A glutamate on an exposed helix lies at the center of this site, with acidic neighbors on either side and a tyrosine in a nearby loop. The target is an aminoglycoside N(6')-acetyltransferase type 1 from unclassified Eubacteriales, and the binder is a helical miniprotein of 70 residues. All structures here are modeled, so every effect on binding should be read as a prediction.

Target sequence: MSNIKYRIAKQSDIDKLIKLMLLLYKNTSYEELLAEIEPDIESNNFVFFLALDNGKFVGFSHCAVRHDYVEGTNGGNVGYLEGIFVLPEYRRKGIAKHLLALCEGWSREKGCKEFASDCEIGNTESYNFHIKMNFSEANRVICFAKRIDDQE

Starting binder: DRLFRLVRLFPDKLERRKLRRLADPYERGDLEALFRRAERFVKANGEFLEILRRFSPELAERYERWAAAR

Computed backbone of the complex, before any changes:
């Protein structure tokens, strides 16, 4: 197995990066992801890290500095994990842990003292990853609705 | 700032992320940058205009006037 190499994504990486992101995000499109992330690659407020196996993109992390309110934090600028993904055949090799550590280091360089994230409540794998990486659960939201019209 | 605290009321993660992209230009008063970012999302998926309307009817109306005047 080749050594996994890590680096910051650049503009020329966008096509392959979006193809990885489409494996993580199911209810979106290439065009929607491109519209969101193309400005981010050039922005000082975001970073994407890539994990590469002999040039093949096998994982990524997407990190931001958040300046708004973040649950569980004391305010100020907070490093935020927006997304993280590793190809199934590359899991359990410490790649996601490494990608997260890179995001934390980048956030510290930006002056952040706290780091946060979120996941969907039904995503047990992501939840367990966050707990293993020493995040504390800050909040959950369960939403209820029902119809009250007499439609038949 | 106060307007963008409402972003967390949207349940969809990708919708929240797109809306958050509008916060910086809004807070610095750069409406041209704000509307150009919104336009990029609307062109990628027209449903974003309805998301913007639910978020802020005022911003959606101003976006529509801005887009029509171009």
């Amino acid at each position: 197995m080749s050594n996994i190499k890590y680096r910051i994504a650049k503009q020329s990486d966008i096509d392959k990066l979006i193809k990885l992101m489409l494996l993580l995000y199911k209810n979106t499109s290439y065009e929607e992801l491109l519209a969101e992330i193309e400005p981010d690659i050039e922005s000082n407020n975001f970073v994407f890290f890539l994990a590469l196996d002999n040039g093949k993109f096998v994982g990524f992390s997407h990190c931001a500095v958040r300046h708004d309110y973040v649950e569980g934090t004391n305010g100020g600028n907070v490093g935020y994990l927006e997304g993280i993904f590793v190809l199934p055949e590359y899991r359990r090799k410490g790649i996601a842990k490494h990608l997260l550590a890179l995001c934390e280091g980048w956030s510290r360089e930006k002056g952040c003292k706290e780091f946060a994230s979120d996941c969907e409540i039904g995503n047990t794998e992501s939840y367990n990853f966050h707990i293993k990486m020493n995040f504390s659960e800050a909040n959950r939201v369960i939403c209820f609705a029902k119809r009250i019209d007499d439609q038949e | 700032d106060r307007l963008f605290r409402l972003v967390r009321l949207f349940p969809d993660k990708l919708e929240r992320r797109k809306l958050r992209r509008l916060a910086d230009p809004y807070e610095r008063g750069d409406l041209e940058a704000l509307f150009r970012r919104a336009e990029r999302f609307v062109k990628a998926n027209g449903e974003f205009l309805e998301i913007l309307r639910r978020f802020s009817p005022e911003l959606a109306e101003r976006y529509e006037r801005w887009a029509a005047a171009r």

At the outset, the binder's second helix directs Arg17 and Arg21 toward that central glutamate, Glu36, and rests Leu14 on the target's Tyr25 and Thr28. Its third helix lies along the target's Glu32 to Pro39. Each design is compared with the baseline, the best binder up to that point, and all substitutions are in the binder.

K18R/F41Y is computed to be favorable. Lys18 forms only a salt bridge with the target's Glu32, whereas Arg18 bridges Glu32 and Glu36 and hydrogen-bonds to Thr28, although the binder's Arg21 gives up its own bridge to Glu36. Tyr41 covers the target's Ala35 and Glu36 as phenylalanine did. The broad guanidinium group, able to serve several partners, is the likelier source of the gain, and both substitutions enter the baseline.

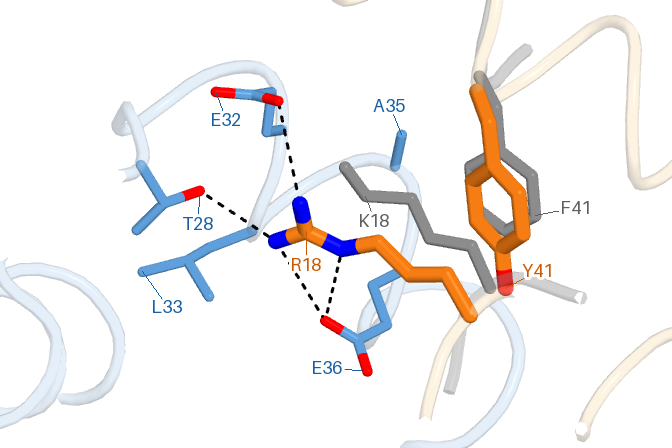
K18R/F41Y near the target's Thr28, Glu32, Ala35 and Glu36, with old side chains gray, new ones orange and target residues blue. Dashes in these pictures mark polar contacts in a single prediction; the text counts only contacts that most of the models share.

For K13M/L14F/R20T, the computed effect is unfavorable. Methionine still touches the target's Tyr25 but lacks Lys13's salt bridge to Asp118 and hydrogen bond to the Glu82 backbone. Thr20 forfeits a bridge to the target's Glu82, while Phe14 keeps leucine's partners. Removing positive charge from an acidic site plausibly explains the decline, and the baseline stands.

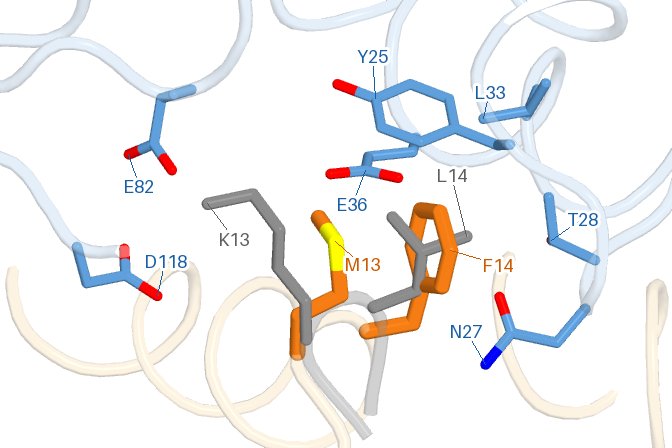
L14F and K13M with the target's Tyr25, Thr28, Glu82 and Asp118.

F4Y/A33G yields a favorable computed change and becomes the baseline. Phe4 has no lasting contact, but Tyr4 lies against the target's Asp68, where a more polar ring may be better suited. The binder's Arg20 also gains a salt bridge to Asp68, and its Arg8 settles against the target's Tyr69. Position 33 stays off the interface, so its share is unknown.

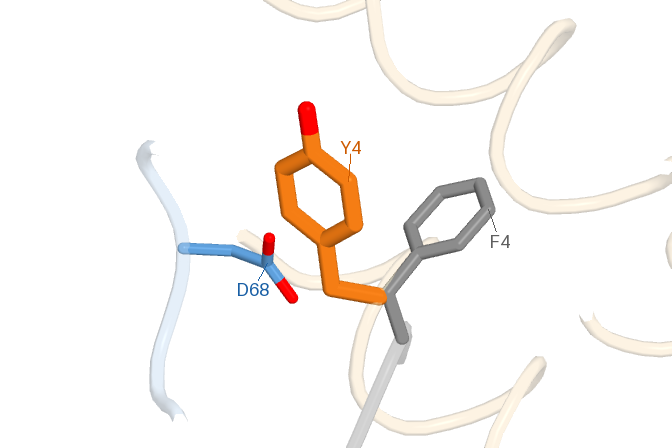
F4Y beside the target's Asp68.

R8E/R17A/R20A is computed to be strongly unfavorable, and no reliable complex emerges. In the baseline, Arg17 hydrogen-bonds to the target's Tyr25, pairs with Glu36 and lies against His62 and Glu82. Alanine can supply neither that reach nor that charge. The target's Tyr69 and Asp68 also lose their arginine partners at positions 8 and 20, so the causes cannot be separated.

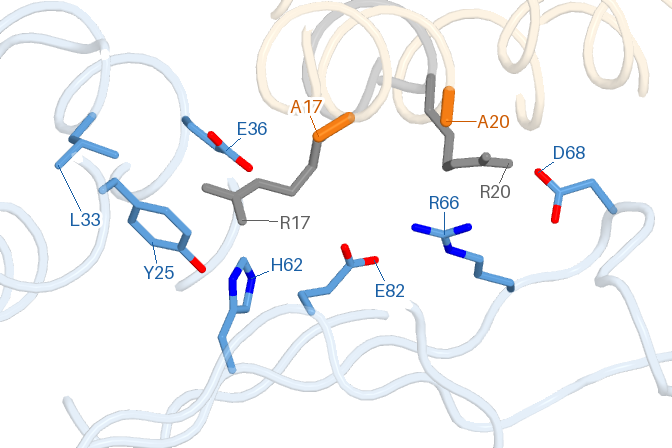
R17A/R20A with the target's Tyr25, Glu36, His62, Arg66 and Asp68.

With R8M/R17Y, the computed outcome is highly unfavorable. Tyr17 fills the space against the target's Glu36, His62 and Glu82 but makes neither the salt bridge nor the hydrogen bond to Tyr25. Met8 leaves the target's Tyr69 and only grazes Cys143. Bulk without charge appears to be a poor replacement.

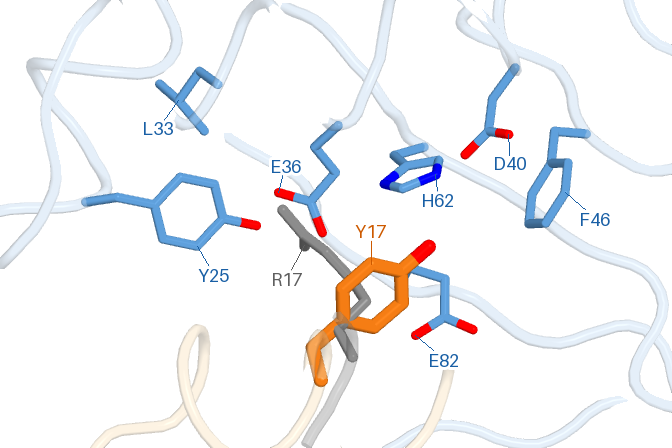
R17Y among the target's Tyr25, Glu36, His62 and Glu82.

D1M/R2D/R5A/E47K is computed to be favorable and is carried forward. None of these positions touches the target steadily, before or after, and the binder's Arg18 actually loses its bridge to the target's Glu32. The contacts do not explain the gain.

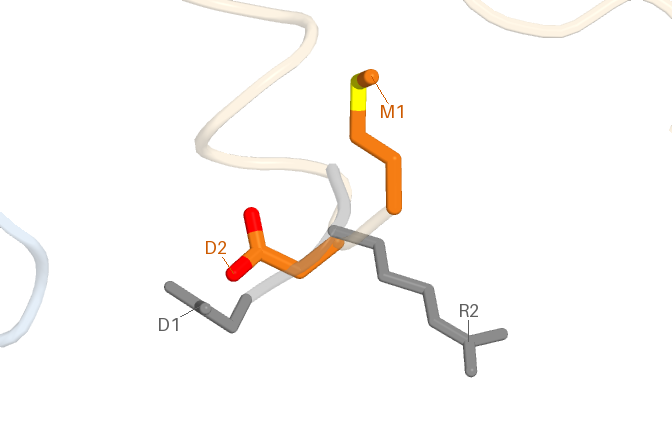
D1M and R2D, with the old binder laid onto the new pose and no target residue close enough to draw.

L14V/N45D carries a large computed penalty. The shorter Val14 keeps the target's Tyr25 but no longer reaches Thr28. Asn45 hydrogen-bonds to the target's Glu32, whereas Asp45 puts a negative charge beside that carboxylate. Both lost packing and repulsion may contribute.

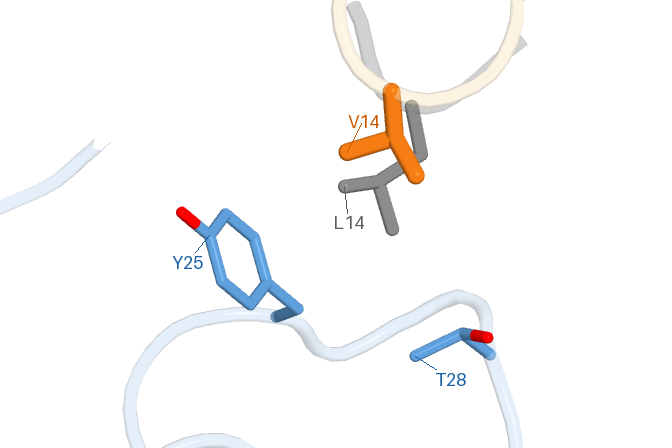
L14V beside the target's Tyr25 and Thr28.

The computed result of L14K/R18I/R21M/A44R is very unfavorable, with no dependable binding pose. The baseline's Arg18 and Arg21 pair with the target's Glu36 and Asp40, which nonpolar replacements cannot do. Lys14 puts charge at a packing position, and arginine may be too large where Ala44 meets the target's Glu31 and Glu32.

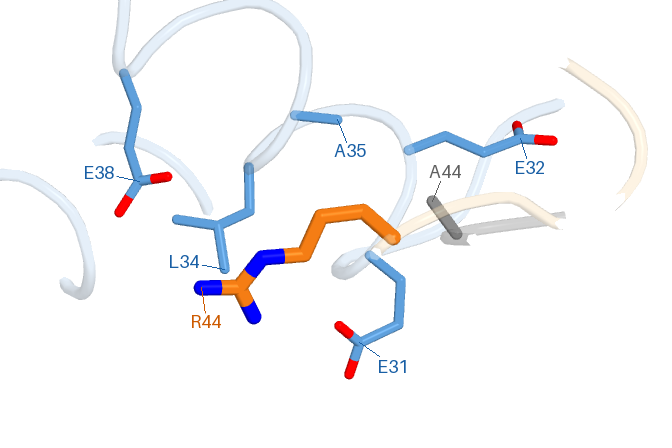
A44R near the target's Glu31, Glu32 and Ala35.

L14Q/E39D/Y41F is unfavorable in the computation. Gln14 retains the target's Tyr25 but loses Thr28, and the binder's Arg17 loses its Tyr25 hydrogen bond and His62 contact. Phe41 packs as tyrosine did, and position 39 stays clear of the target. Leucine may therefore help to seat the neighboring arginine.

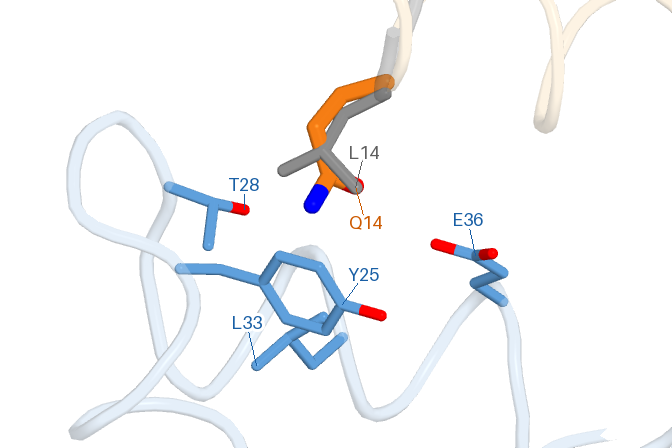
L14Q with the target's Tyr25, Thr28 and Glu36.

L14F/R20N/R37N/A44S is computed to be markedly unfavorable, leaving the pose uncertain. The asparagines remove charges that pair with the target's Asp68 and Asp40, and position 37 gives up a side chain that also reaches Pro39 and the Glu36 backbone. Phe14 and Ser44 enlarge packing residues at the same time, so no single cause stands out.

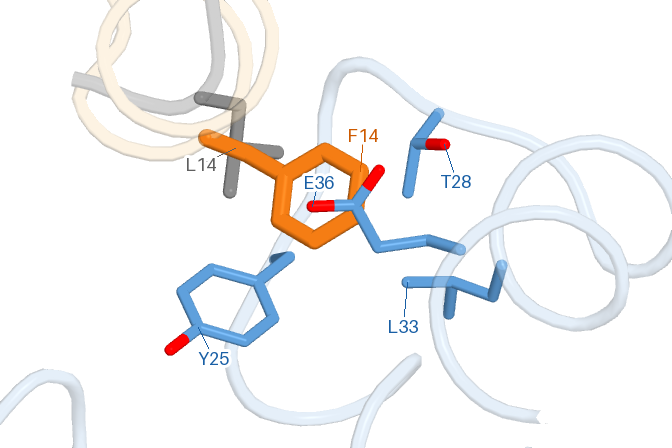
L14F near the target's Tyr25, Thr28 and Leu33.

For R17K/R20E, the computed change is severely unfavorable, and the binder finds no convincing placement. Lysine preserves the charge at position 17 but lacks the flat guanidinium suited to bonding with both Tyr25 and Glu36 of the target. Glu20 could complement the target's Arg66, yet it also faces Asp68, which Arg20 bridges. Either substitution could be responsible.

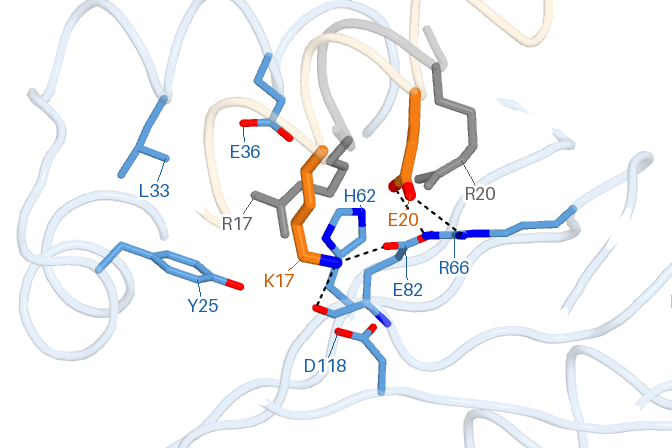
R17K/R20E with the target's Tyr25, Glu36, Arg66 and Glu82.

R17Y/R18M/R37P/Y41R is likewise computed to be strongly unfavorable, without a trustworthy complex. Each replaced residue contacts the target's Glu36 in the baseline, through a salt bridge, a backbone hydrogen bond or ring packing. Proline may also distort the binder's third helix.

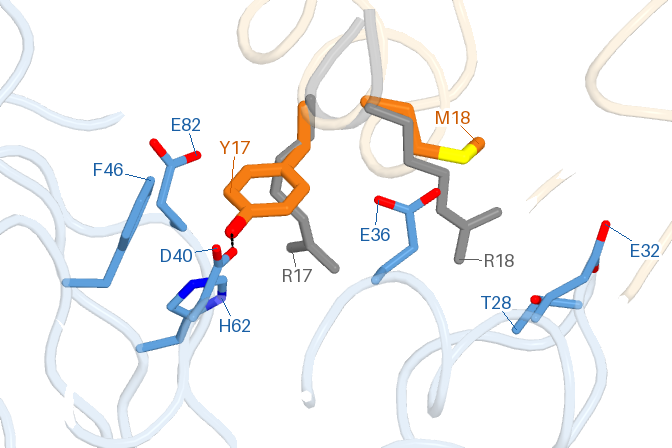
R17Y and R18M around the target's Glu32, Glu36 and His62.

R8K/A44S has a sharply unfavorable computed effect. Lys8 keeps the target's Tyr69 and even adds a salt bridge to Glu71, but Ser44 loses contact with Glu31. The binder's Arg37 and Arg40 lose backbone hydrogen bonds to the target's Glu36 and Leu34, and Arg20 releases Asp68. These small substitutions may shift how the third helix sits, though neither is tested alone.

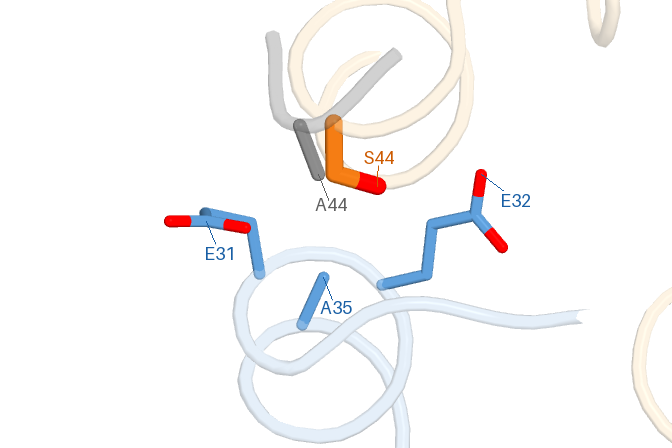
A44S against the target's Glu31, Glu32 and Ala35.

D2R/L14A/R18K/R36E is computed to be highly unfavorable. Ala14 falls short of the target's Tyr25 and Thr28, and Lys18 bridges only Glu32, abandoning arginine's contacts with Thr28 and Glu36. Binder positions 2 and 36 make no steady contact, which points toward the losses on the second helix.

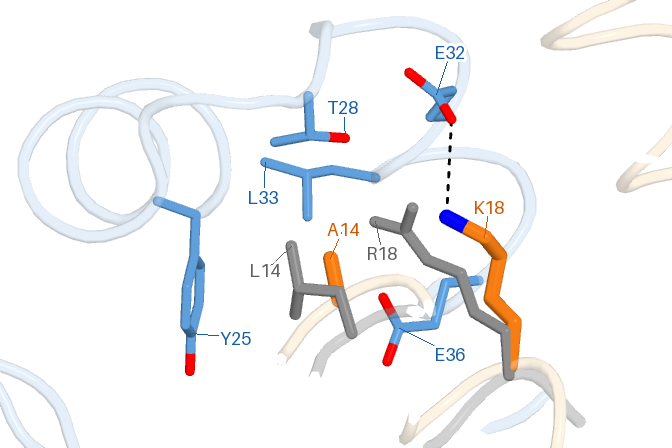
R18K and L14A with the target's Tyr25, Thr28, Glu32 and Glu36.

With P11N/L14V/R17Q/R40L, the computation is very unfavorable and gives no secure pose. Pro11 only brushes the target, but Val14 shortens a packing side chain and Gln17 removes the charge facing the target's Glu36. Leucine cannot reproduce Arg40's salt bridge to the target's Glu38 or its hydrogen bonds to the Leu34 and Ala35 backbone.

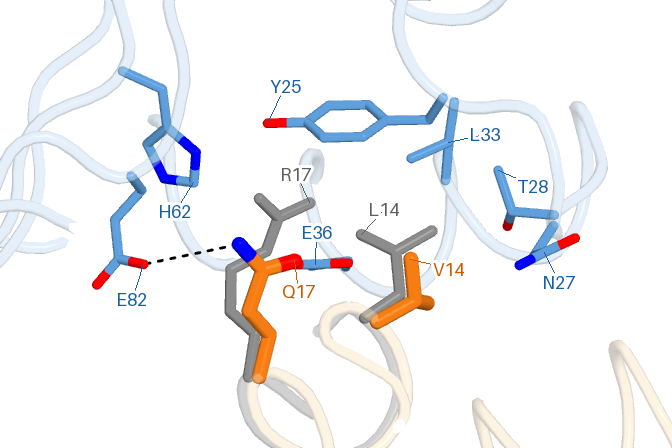
R17Q and L14V near the target's Tyr25, Thr28, Glu36 and His62.

P25F/F48Y/F55L is computed to be favorable and joins the baseline. Positions 25 and 55 remain off the interface, and Tyr48 only skims the target's Glu32. That glutamate now pairs with the binder's Arg18 and Lys47, although Arg21 loses its bridge to the target's Asp40. The benefit may be indirect, perhaps because removing proline regularizes the second helix.

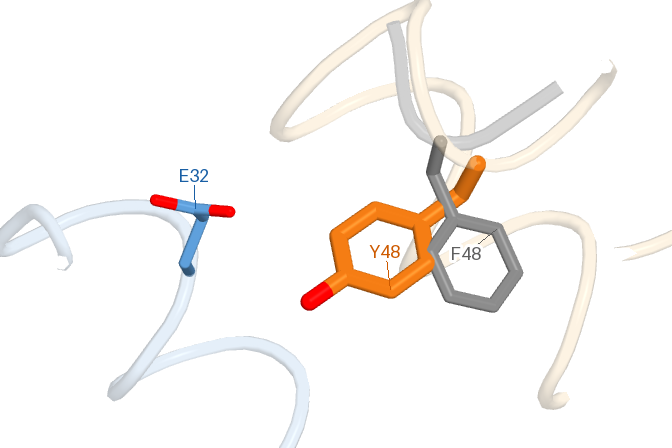
F48Y beside the target's Glu32.

R8K/L14I/R18L/R40F is unfavorable by computation. Lys8 hydrogen-bonds to the backbone of the target's Tyr69, and Ile14 packs against Tyr25 and Glu32 in place of Tyr25 and Thr28. Leu18 still touches the target's Glu36, and Phe40 covers Ala35 and Pro39, but both shed the salt bridges and hydrogen bonds of arginine. Packing alone apparently does not compensate.

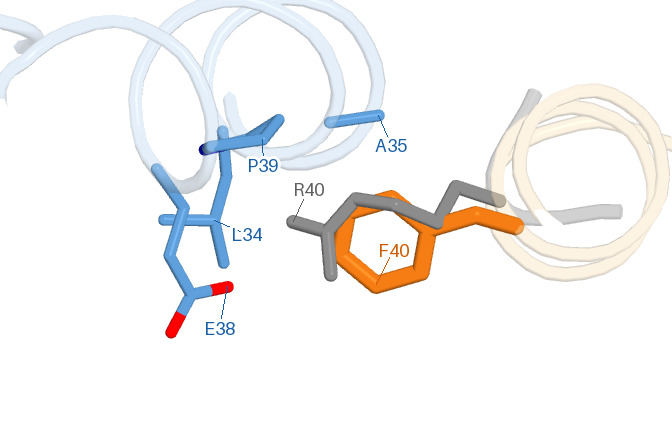
R40F along the target's Leu34, Ala35, Glu38 and Pro39.

Y4E/D12P/R17Y is computed to be strongly unfavorable. Glu4 brings like charge to the target's Asp68, and Pro12 loses a faint contact with Asn27. Tyr17 hydrogen-bonds to the target's His62 but again lacks arginine's links to Tyr25 and its pairing with Glu36. Both the added acid and the lost base plausibly work against binding to this surface.

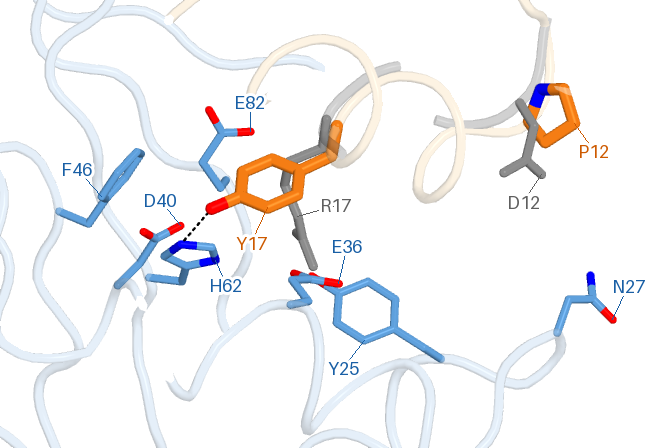
R17Y and D12P with the target's Tyr25, Asn27, Glu36 and His62.

For A44M/N45R, the computed effect is heavily unfavorable. Met44 contacts the target's Glu31 and Ala35 but leaves Glu32, while Arg45 exchanges asparagine's hydrogen bond to Glu32 for a salt bridge. The contacts offer no clear cause, although larger side chains may crowd this close approach between helices.

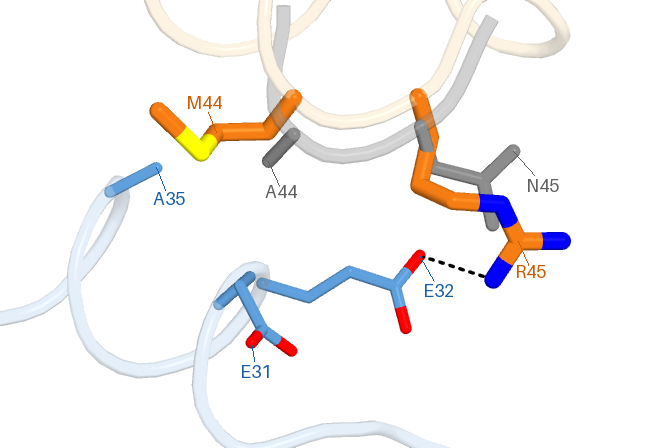
A44M/N45R against the target's Glu31, Glu32 and Ala35.

The best design overall combines K18R/F41Y, F4Y/A33G, D1M/R2D/R5A/E47K and P25F/F48Y/F55L. It is computed to be far more favorable than the start, with a confidently predicted interface.

Final binder: MDLYALVRLFPDKLERRRLRRLADFYERGDLEGLFRRAERYVKANGKYLEILRRLSPELAERYERWAAAR

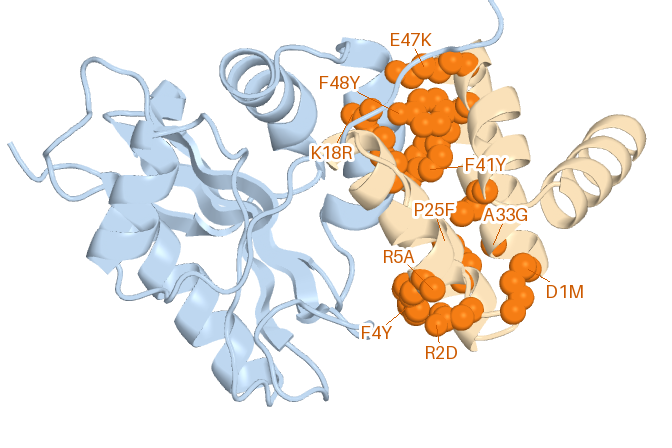
The final complex, with the target pale blue, the binder pale orange and side chains that differ from the start as orange spheres.

The predictions favor a binder that meets this acidic site with side chains offering both positive charge and hydrogen bonds. Arginine is preferred at position 17, among the target's Tyr25, Glu36, His62 and Glu82, and at position 18, spanning Thr28, Glu32 and Glu36. The binder's Lys13, Arg20, Arg37, Arg40 and Lys47 serve the surrounding carboxylates. Between the charges, the models favor close fits: Leu14 on the target's Tyr25 and Thr28, an aromatic ring at 41 over Ala35 and Glu36, a small Ala44 and neutral Asn45 against Glu32, and Tyr4 and Arg8 at Asp68 and Tyr69.

Because the substitutions come in groups, these preferences are inferences. The predictions argue against neutralizing the interface arginines, replacing Leu14, enlarging Ala44, or placing acids opposite the target's Glu32 and Asp68. An added salt bridge is no guarantee of a computed gain if the surrounding fit is disturbed.